Side-chain chemistry of a minibinder against RNA polymerase subunit Rpo4

This site on Rpo4, a DNA-directed RNA polymerase subunit from Thermoprotei, sets greasy helical surfaces beside lysines and glutamates. A binder must cover the nonpolar patches without cutting those charges off from water or a polar partner. All structures here are computed, and every binding outcome is inferred from them rather than measured.

Target sequence: MSTELDAEILEEKHIPNPIAKELLEKVVRVLEISGYTPTMLIHKTLDYLRKYSKMSSDRANALDRELQAFNLKPETRIMIINICPETLDELRTLLVLEERIIETEEAEKILDIAKKYCFE

Starting binder, 91 residues: GSERSSLEAFFENLAQVLIYLIVIIARELKSEDPDIELLKRLFEYFEDGPDLFLELAKYFRKGPKSAIEVLSKATSLKEEFEELVEEKKKK

Backbone model:
């Protein structure tokens, strides 16, 4: 009866692109070793993740943990990790997902942390 | 096996992340001074775009109307952005 839908699973699996890339690469290796050819969707998705992943999985996890200190929603943290905002204005565009006002001083701290993991 | 079940959840979550991107793009396009360079970067995430989004839409089976609306919205937003860029070139 309730096995057709699990909205909790969807909400709990907010996965930033760098982490998704690592997971999908592992899946592809297992499939190829087992003699299977990855589907077109898997191939296209991996190409996408390789092009748009901005950091290693380890750095993405570390950035996510630091962003949690600012009480940011999971979707906001994911978008910061995926996009790597370069300016305060870019960050504020992503912060629209928070649906609340984040003070400039706090936003500047968030931006500094994001730039550290994204560009250094 | 469990890799295949995790794979379905993976694609559903990836599709959800792309929906958040659509929300951000729509909000920026409606702002008083849209950031063209940011919008170019955000749309690059759709650059391999329509084929991938159409295939990901299959994983919106629990909300197929919402997925179709999102894909239609992404197309409309891209057209709106291209018009904005063209109007700025005329000036």
């Amino acid at each position: 009866m309730s096995t057709e839908l699990d909205a909790e699973i969807l909400e709990e699996k907010h996965i930033p692109n760098p982490i998704a890339k690592e997971l999908l690469e592992k899946v592809v290796r297992v499939l190829e070793i087992s003699g299977y050819t990855p589907t077109m969707l898997i191939h296209k998705t991996l190409d996408y993740l390789r092009k748009y992943s901005k950091m290693s999985s380890d750095r993405a996890n570390a950035l996510d943990r630091e962003l949690q200190a600012f009480n940011l929603k999971p979707e906001t943290r994911i978008m910061i990790i995926n996009i790597c905002p370069e300016t305060l204005d870019e960050l504020r565009t992503l912060l629209v997902l928070e649906e609340r006002i984040i003070e400039t001083e706090e936003a500047e701290k968030i931006l500094d942390i994001a730039k550290k993991y994204c560009f250094e | 096996g469990s890799e295949r079940s995790s794979l379905e959840a993976f694609f559903e979550n990836l599709a959800q992340v792309l929906i958040y991107l659509i929300v951000i793009i729509a909000r920026e396009l409606k702002s008083e001074d849209p950031d063209i360079e940011l919008l170019k970067r955000l749309f690059e995430y759709f650059e391999d775009g329509p084929d991938l989004f159409l295939e990901l839409a299959k994983y919106f089976r629990k909300g197929p109307k919402s997925a179709i609306e999102v894909l239609s919205k992404a197309t409309s937003l891209k057209e709106e952005f291209e018009e904005l860029v063209e109007e700025k070139k005329k000036k």

The binder initially meets the target with three helices. The first lays Tyr20, Leu21 and Ile24 against target Met79, the second sets Leu42 and Tyr45 against target Ile83, and the third rests Leu52 and Leu56 on the target helix bearing Leu41, Thr45 and Tyr48. Each mutant is built from and compared with the working design, the best so far. Mutated positions always belong to the binder.

Mutant 1. With tyrosine in place of Asn13, leucine in place of Tyr45 and tyrosine in place of Glu55, the mutant is predicted to perform far worse than the working design. Asn13 donates a hydrogen bond to the backbone of target Lys13, Tyr45 bonds to the backbone of target Asn82, and Glu55 pairs with target Lys44. All these polar side chains are replaced at once, and no reliable pose emerges to apportion blame.

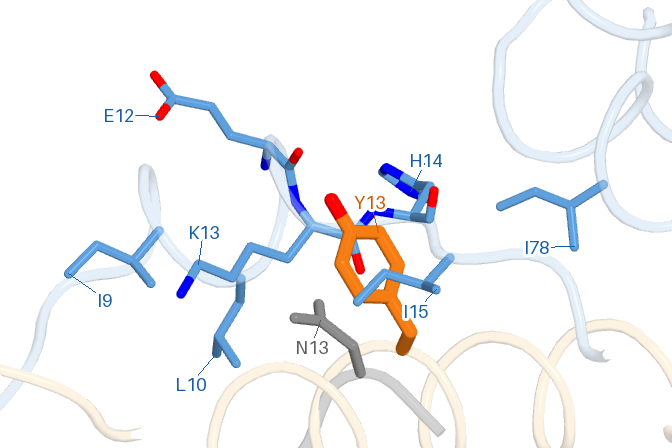
Tyrosine in place of Asn13, overlaid on the earlier pose near target Lys13, His14 and Ile15, with the old side chain gray, the new one orange and target residues blue. Throughout, dashed lines are the polar contacts of just the one model drawn; a bond that most other predictions lack is treated as absent in the text.

Mutant 2. Proline in place of Glu12, glutamine in place of Leu18, phenylalanine in place of Arg27 and lysine in place of Glu47 give much looser predicted binding, with no dependable pose. Positions 12 and 18 make no lasting target contact, but proline may disrupt the first helix. The mutant also replaces the arginine resting on target Val96 and reverses the charge paired with target Lys51.

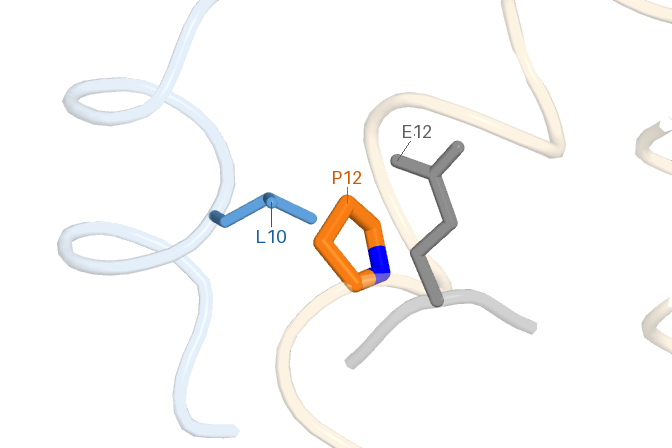
Proline in place of Glu12, overlaid on the earlier pose near target Leu10.

Mutant 3. Leucine in place of Phe11, lysine in place of Glu28, valine in place of Leu42 and tyrosine in place of Glu55 are a probable impairment. Phe11 has no consistent target contact, and Glu28 only grazes target Thr93. The shorter valine might fall short of target Ile83, and tyrosine cannot form a salt bridge with target Lys44, though the uncertain pose confirms neither explanation.

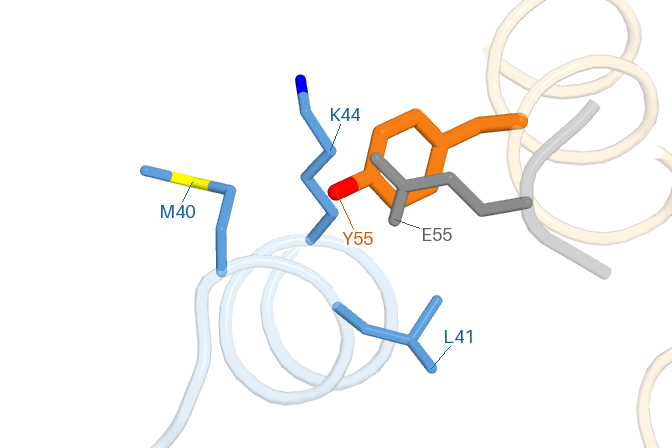
Tyrosine in place of Glu55, near target Leu41 and Lys44.

Mutant 4. The computed effect of serine in place of Leu14, phenylalanine in place of Glu47 and tyrosine in place of Glu55 is strongly unfavorable. Aromatic rings replace the acids paired with target Lys51 and Lys44, and the binder finds no settled position. Leu14 has no regular target contact here, although serine could weaken its helix.

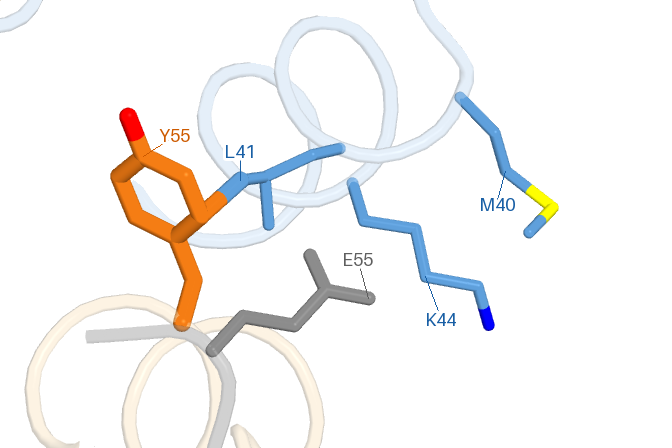
Tyrosine in place of Glu55, beside target Met40, Leu41 and Lys44.

Mutant 5. The model suggests that leucine in place of Asn13, threonine in place of Glu28 and tryptophan in place of Glu47 leave affinity much lower than before. Leucine's side chain cannot bond to the backbone of target Lys13, and a bulky ring replaces the partner of target Lys51. Position 28 only brushes the target, and the new contacts remain unresolved.

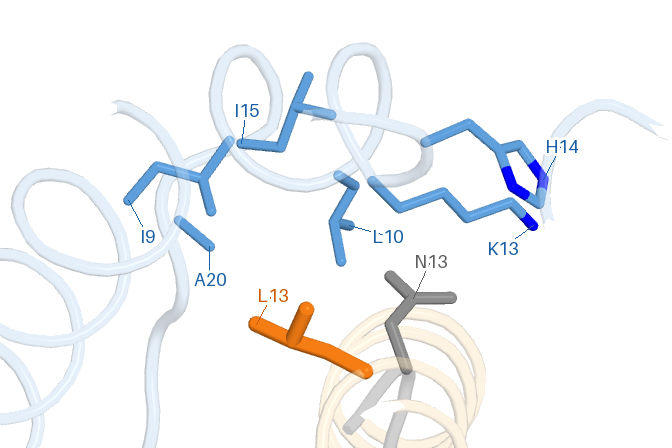
Leucine in place of Asn13, near target Lys13, His14 and Ile15.

Mutant 6. Leucine in place of Tyr45 and isoleucine in place of Leu52 are predicted to be very harmful to binding. Tyr45 spans target Tyr52, Asn82 and Ile83, a reach that leucine may lack. Leu52 lies on target Thr45 and Tyr48, where isoleucine, branching closer to the backbone, may fit less well. Without a trustworthy pose, either could be responsible.

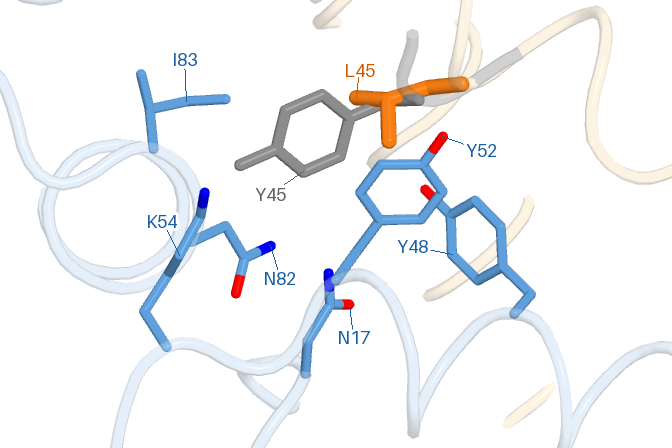
Leucine in place of Tyr45, overlaid on the earlier pose near target Tyr52, Asn82 and Ile83.

Mutant 7. With leucine in place of Asn13, lysine in place of Glu55 and isoleucine in place of Lys62, the mutant is expected to perform worse than the working design. Its placement is uncertain, but position 13 again loses its hydrogen-bonding group, and the new lysine could repel target Lys44. Lys62 sits in a loop with no sustained target contact.

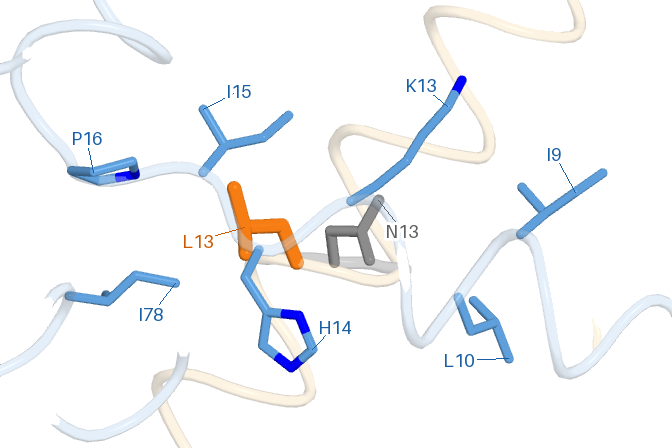
Leucine in place of Asn13, overlaid on the earlier pose near target Lys13, His14 and Ile15.

Mutant 8. Isoleucine in place of Leu7, lysine in place of Leu38, isoleucine in place of Leu52 and proline in place of Arg61 loosen predicted binding greatly, leaving no reliable pose. The leucines lie against target Ile42, Glu90 and Thr93, and Thr45 and Tyr48, respectively. Lysine at 38 might seem suited to Glu90, but any attraction fails to rescue this combination. Proline could also constrain the loop at 61, which holds no lasting target contact.

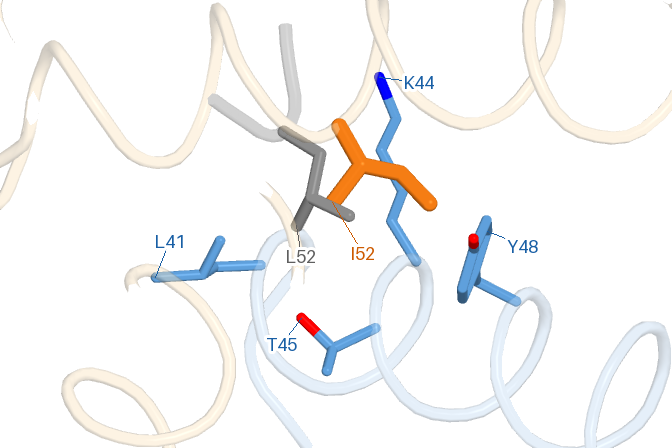
Isoleucine in place of Leu52, near target Lys44, Thr45 and Tyr48.

Mutant 9. Serine in place of Val23, glutamate in place of Ile24 and phenylalanine in place of Leu56 are a probable impairment. Ile24 nestles among target Met79, Leu94 and Leu97, where burying a carboxylate should be costly. The pose is too uncertain to separate this from the larger ring facing target Leu41, or from the loss of Val23, which does not consistently touch the target.

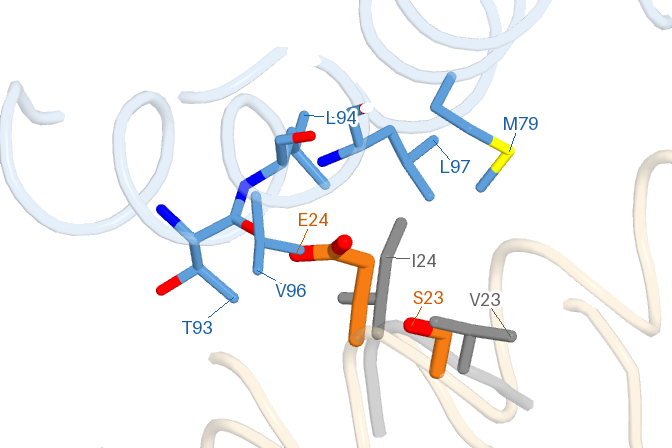
Glutamate in place of Ile24 and serine in place of Val23, overlaid on the earlier pose near target Met79, Leu94 and Leu97.

Mutant 10. The computed effect of methionine in place of Leu38 and isoleucine in place of Glu47 is favorable. Methionine keeps the packing on target Glu90 and Thr93 and extends to Leu94, plausibly through its longer, flexible chain. Ile47 gives up the salt bridge to target Lys51 and only skims target Tyr52, so that bridge appears dispensable. Elsewhere, binder Arg27 gains a salt bridge to target Glu99 and a hydrogen bond to the Val96 backbone, while binder Leu7 leaves target Ile42. Both mutations enter the working design.

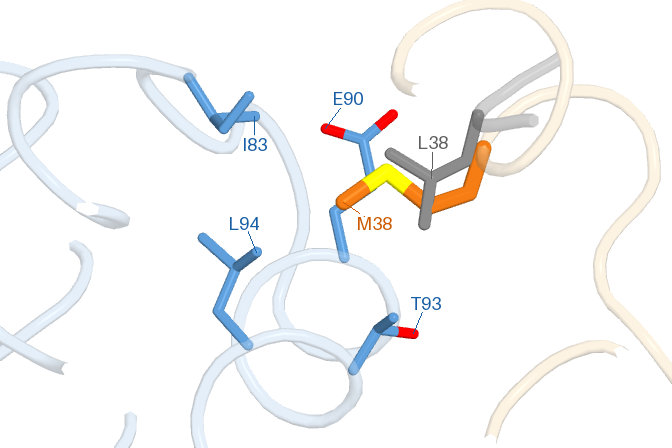
Methionine in place of Leu38, near target Glu90, Thr93 and Leu94.

Mutant 11. The model suggests that tryptophan in place of Tyr20 and valine in place of Leu42 leave affinity far lower than before. Tyr20 hydrogen-bonds to target His14 and lies against Glu75 and Met79, a space that may not accept the wider indole. Valine again shortens the side chain covering target Ile83. No convincing pose distinguishes these possibilities.

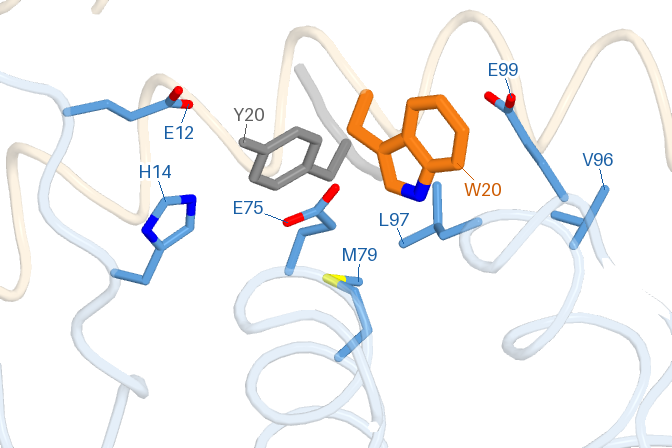
Tryptophan in place of Tyr20, overlaid on the earlier pose near target His14, Glu75 and Met79.

Mutant 12. Glutamate in place of Arg27, phenylalanine in place of Met38 and serine in place of Glu55 are predicted to be beneficial. Phe38 retains target Glu90 and Thr93 and exchanges Leu94 for Ile83, suggesting that a broad nonpolar face suits this patch. Glu27 still rests on target Val96 but loses arginine's polar bonds, and Ser55 trades the salt bridge to target Lys44 for a hydrogen bond. Neither salt bridge seems essential, although no single mutation can take the credit. All three are carried forward.

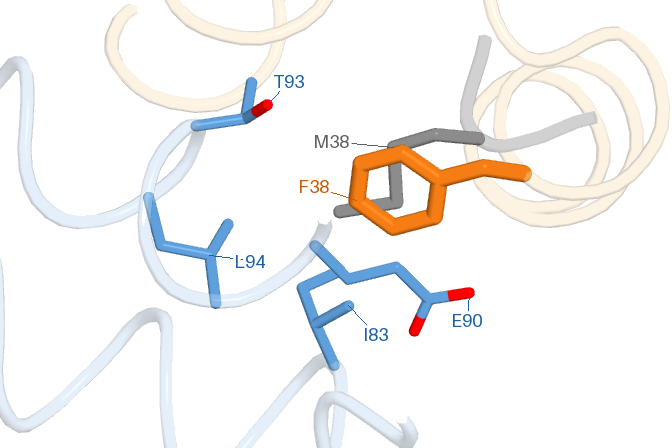
Phenylalanine in place of Met38, near target Ile83, Glu90 and Thr93.

Mutant 13. With isoleucine in place of Phe10, lysine in place of Gln16, threonine in place of Val17 and methionine in place of Tyr45, the mutant is predicted to outperform the working design. Position 10, which by now faces target Ala20 and Leu24, shifts to Leu23 and Leu24. Thr17 moves from target Ile78 to Met79, and Lys16 lightly touches target His14. Met45 loses tyrosine's bond to the target Asn82 backbone but packs across Tyr52, Asn82 and Ile83, while its own backbone bonds to target Tyr48. Reach may therefore matter more than the hydroxyl, which would fit the earlier leucine mutants. Binder Leu7 and Leu14 pick up target Ile42 and Tyr48, respectively, while Ser55 loses its hydrogen bond. All four mutations are retained.

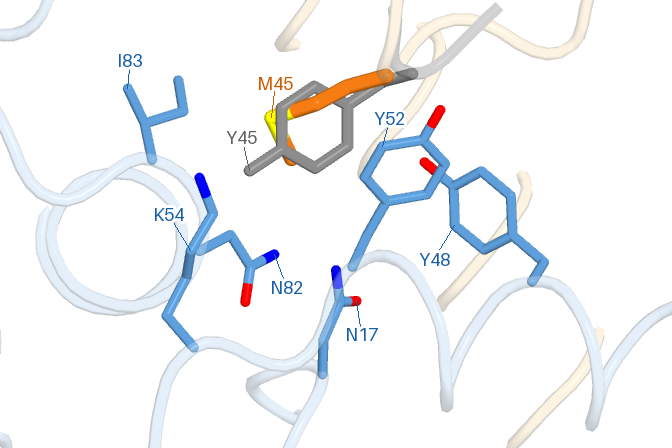
Methionine in place of Tyr45, near target Tyr48, Tyr52, Asn82 and Ile83.

Mutant 14. Phenylalanine in place of Leu14 and methionine in place of Ile24 give much looser predicted binding. Phe14 still meets target Tyr48, and Met24 adds target Leu97 to Met79 and Leu94, so the local contacts do not explain the decline. Elsewhere, binder Phe11 leaves target Leu41 and Thr45, and binder Leu7 leaves target Val27, while other contacts form. The new side chains may shift the first helix.

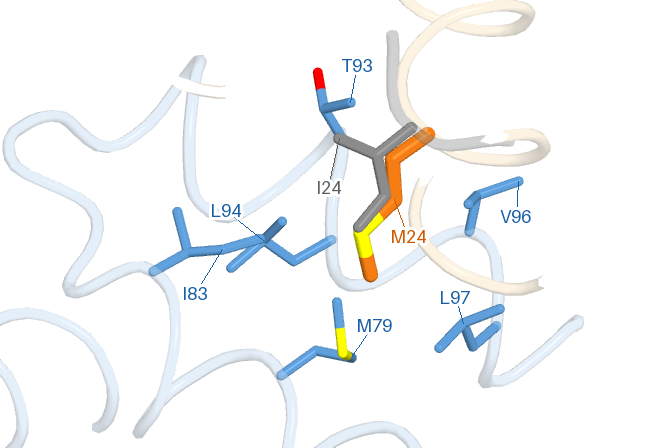
Methionine in place of Ile24, near target Met79, Leu94 and Leu97.

Mutant 15. Aspartate in place of Asn13, alanine in place of Lys16 and leucine in place of Ile24 are a probable severe impairment. Asn13 now packs on target Ile15 and bonds to its backbone, where aspartate brings a charge and cannot donate a hydrogen bond. Leucine reshapes the contact with target Met79 and Leu94, and alanine removes a glancing contact with His14. With the pose unresolved, the cause stays open.

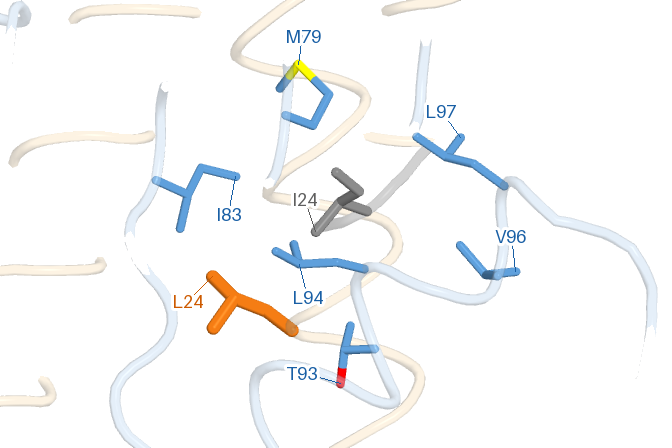
Leucine in place of Ile24, overlaid on the earlier pose near target Met79 and Leu94.

Mutant 16. The computed effect of aspartate in place of Glu3, phenylalanine in place of Leu14 and tryptophan in place of Glu44 is strongly unfavorable, and no firm pose results. Glu3 has no persistent target contact, and Glu44 bonds to target Tyr52 through its backbone, which tryptophan could in principle preserve. Phe14 appears in a second large decline, hinting that the space beside target Tyr48 suits leucine better.

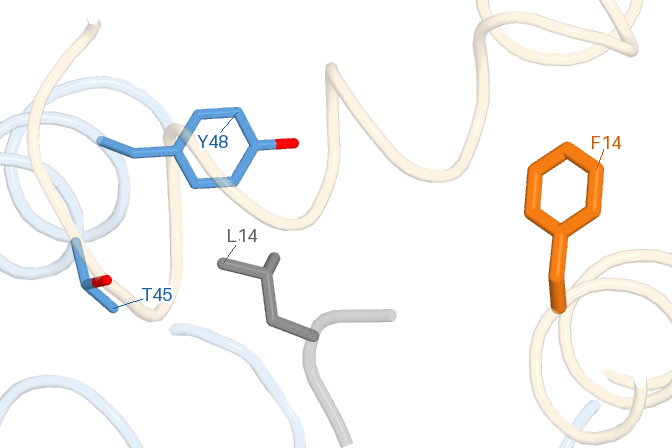
Phenylalanine in place of Leu14, overlaid on the earlier pose near target Thr45 and Tyr48.

Mutant 17. The model suggests that alanine in place of Leu7, tryptophan in place of Asn13 and serine in place of Glu27 leave affinity much lower than before. Smaller side chains probably uncover target Val27 and Ile42 at position 7, and Thr93 and Val96 at position 27. Tryptophan may crowd target Ile15, though the mutant cannot be placed well enough to tell.

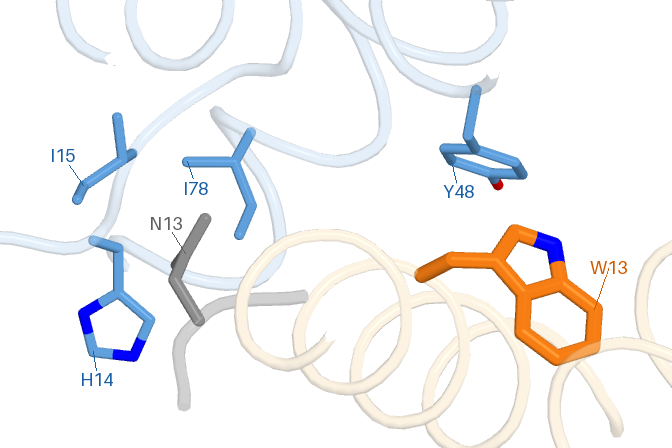
Tryptophan in place of Asn13, overlaid on the earlier pose near target His14 and Ile15.

Mutant 18. Serine in place of Asn13, lysine in place of Ser31 and threonine in place of Gly49 are predicted to be beneficial. Ser13 keeps the packing and backbone hydrogen bond at target Ile15 and adds His14, suggesting that a small, neutral donor fits this loop. The other two positions, both in binder loops, previously had no lasting contact. Lys31 now bonds to target Thr93 and the Asp89 backbone, and Thr49 rests on target Tyr48. Binder Thr17 gains a hydrogen bond to target His14 as Tyr20 loses its own. All three mutations are kept.

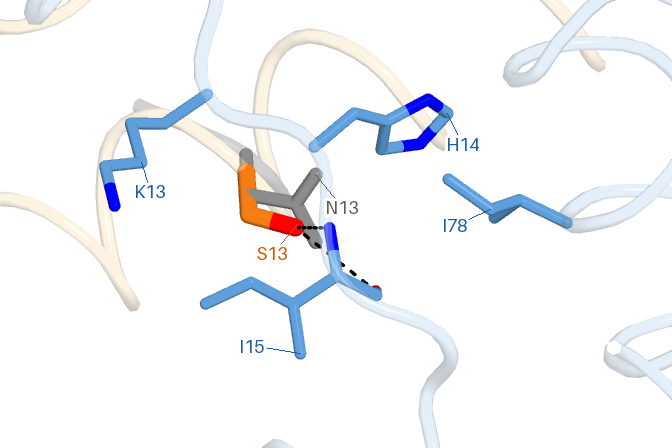
Serine in place of Asn13, near target Lys13, His14 and Ile15.

Mutant 18, which also carries the changes from mutants 10, 12 and 13, is the best design overall. Its interface is confidently modelled, and it is predicted to bind far better than the starting binder.

Final sequence: GSERSSLEAIFESLAKTLIYLIVIIAEELKKEDPDIEFLKRLFEMFIDTPDLFLSLAKYFRKGPKSAIEVLSKATSLKEEFEELVEEKKKK

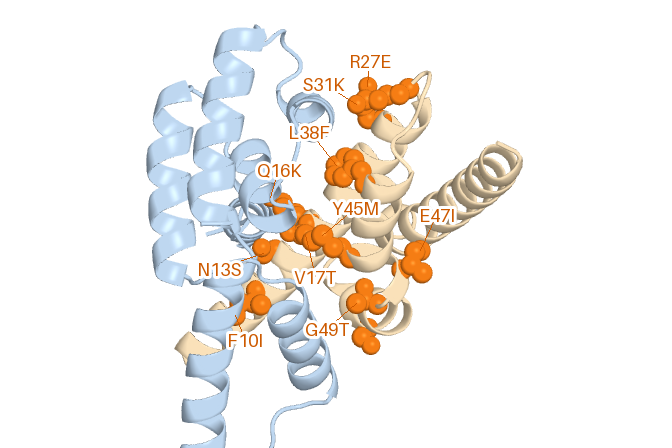
The whole final complex, with the target pale blue, the binder pale orange and side chains that differ from the start as orange spheres.

The predictions favor well-fitted nonpolar cover, though no mutation is tested alone. On the first helix, Leu7, Ile10 and Phe11 cover target Leu23, Leu24, Val27, Leu41 and Ile42, while Tyr20, Leu21 and Ile24 surround target Met79. The second helix does best with phenylalanine at 38 over target Glu90 and Thr93, and with leucine at 42 and a long methionine at 45 over target Ile83. Leucines at binder positions 14 and 52 meet target Tyr48.

Around this packing, the predictions favor a small, neutral hydrogen-bond donor at 13, threonine at 17 and lysine at 31. Binder Arg41 remains paired with target Glu86 and Glu90, and binder Asp48 and Asp51 now pair with target Lys51 and Lys44, whereas the salt bridges from positions 27, 47 and 55 appear expendable. Combinations that fare worse in the models argue against bulk or charge at 13, aromatic rings at 14, 47 and 55, tryptophan at 20, shorter side chains at 7 and 42, and new prolines. They also counsel caution with seemingly conservative swaps at Ile24 and Leu52, where shape may matter as much as hydrophobicity.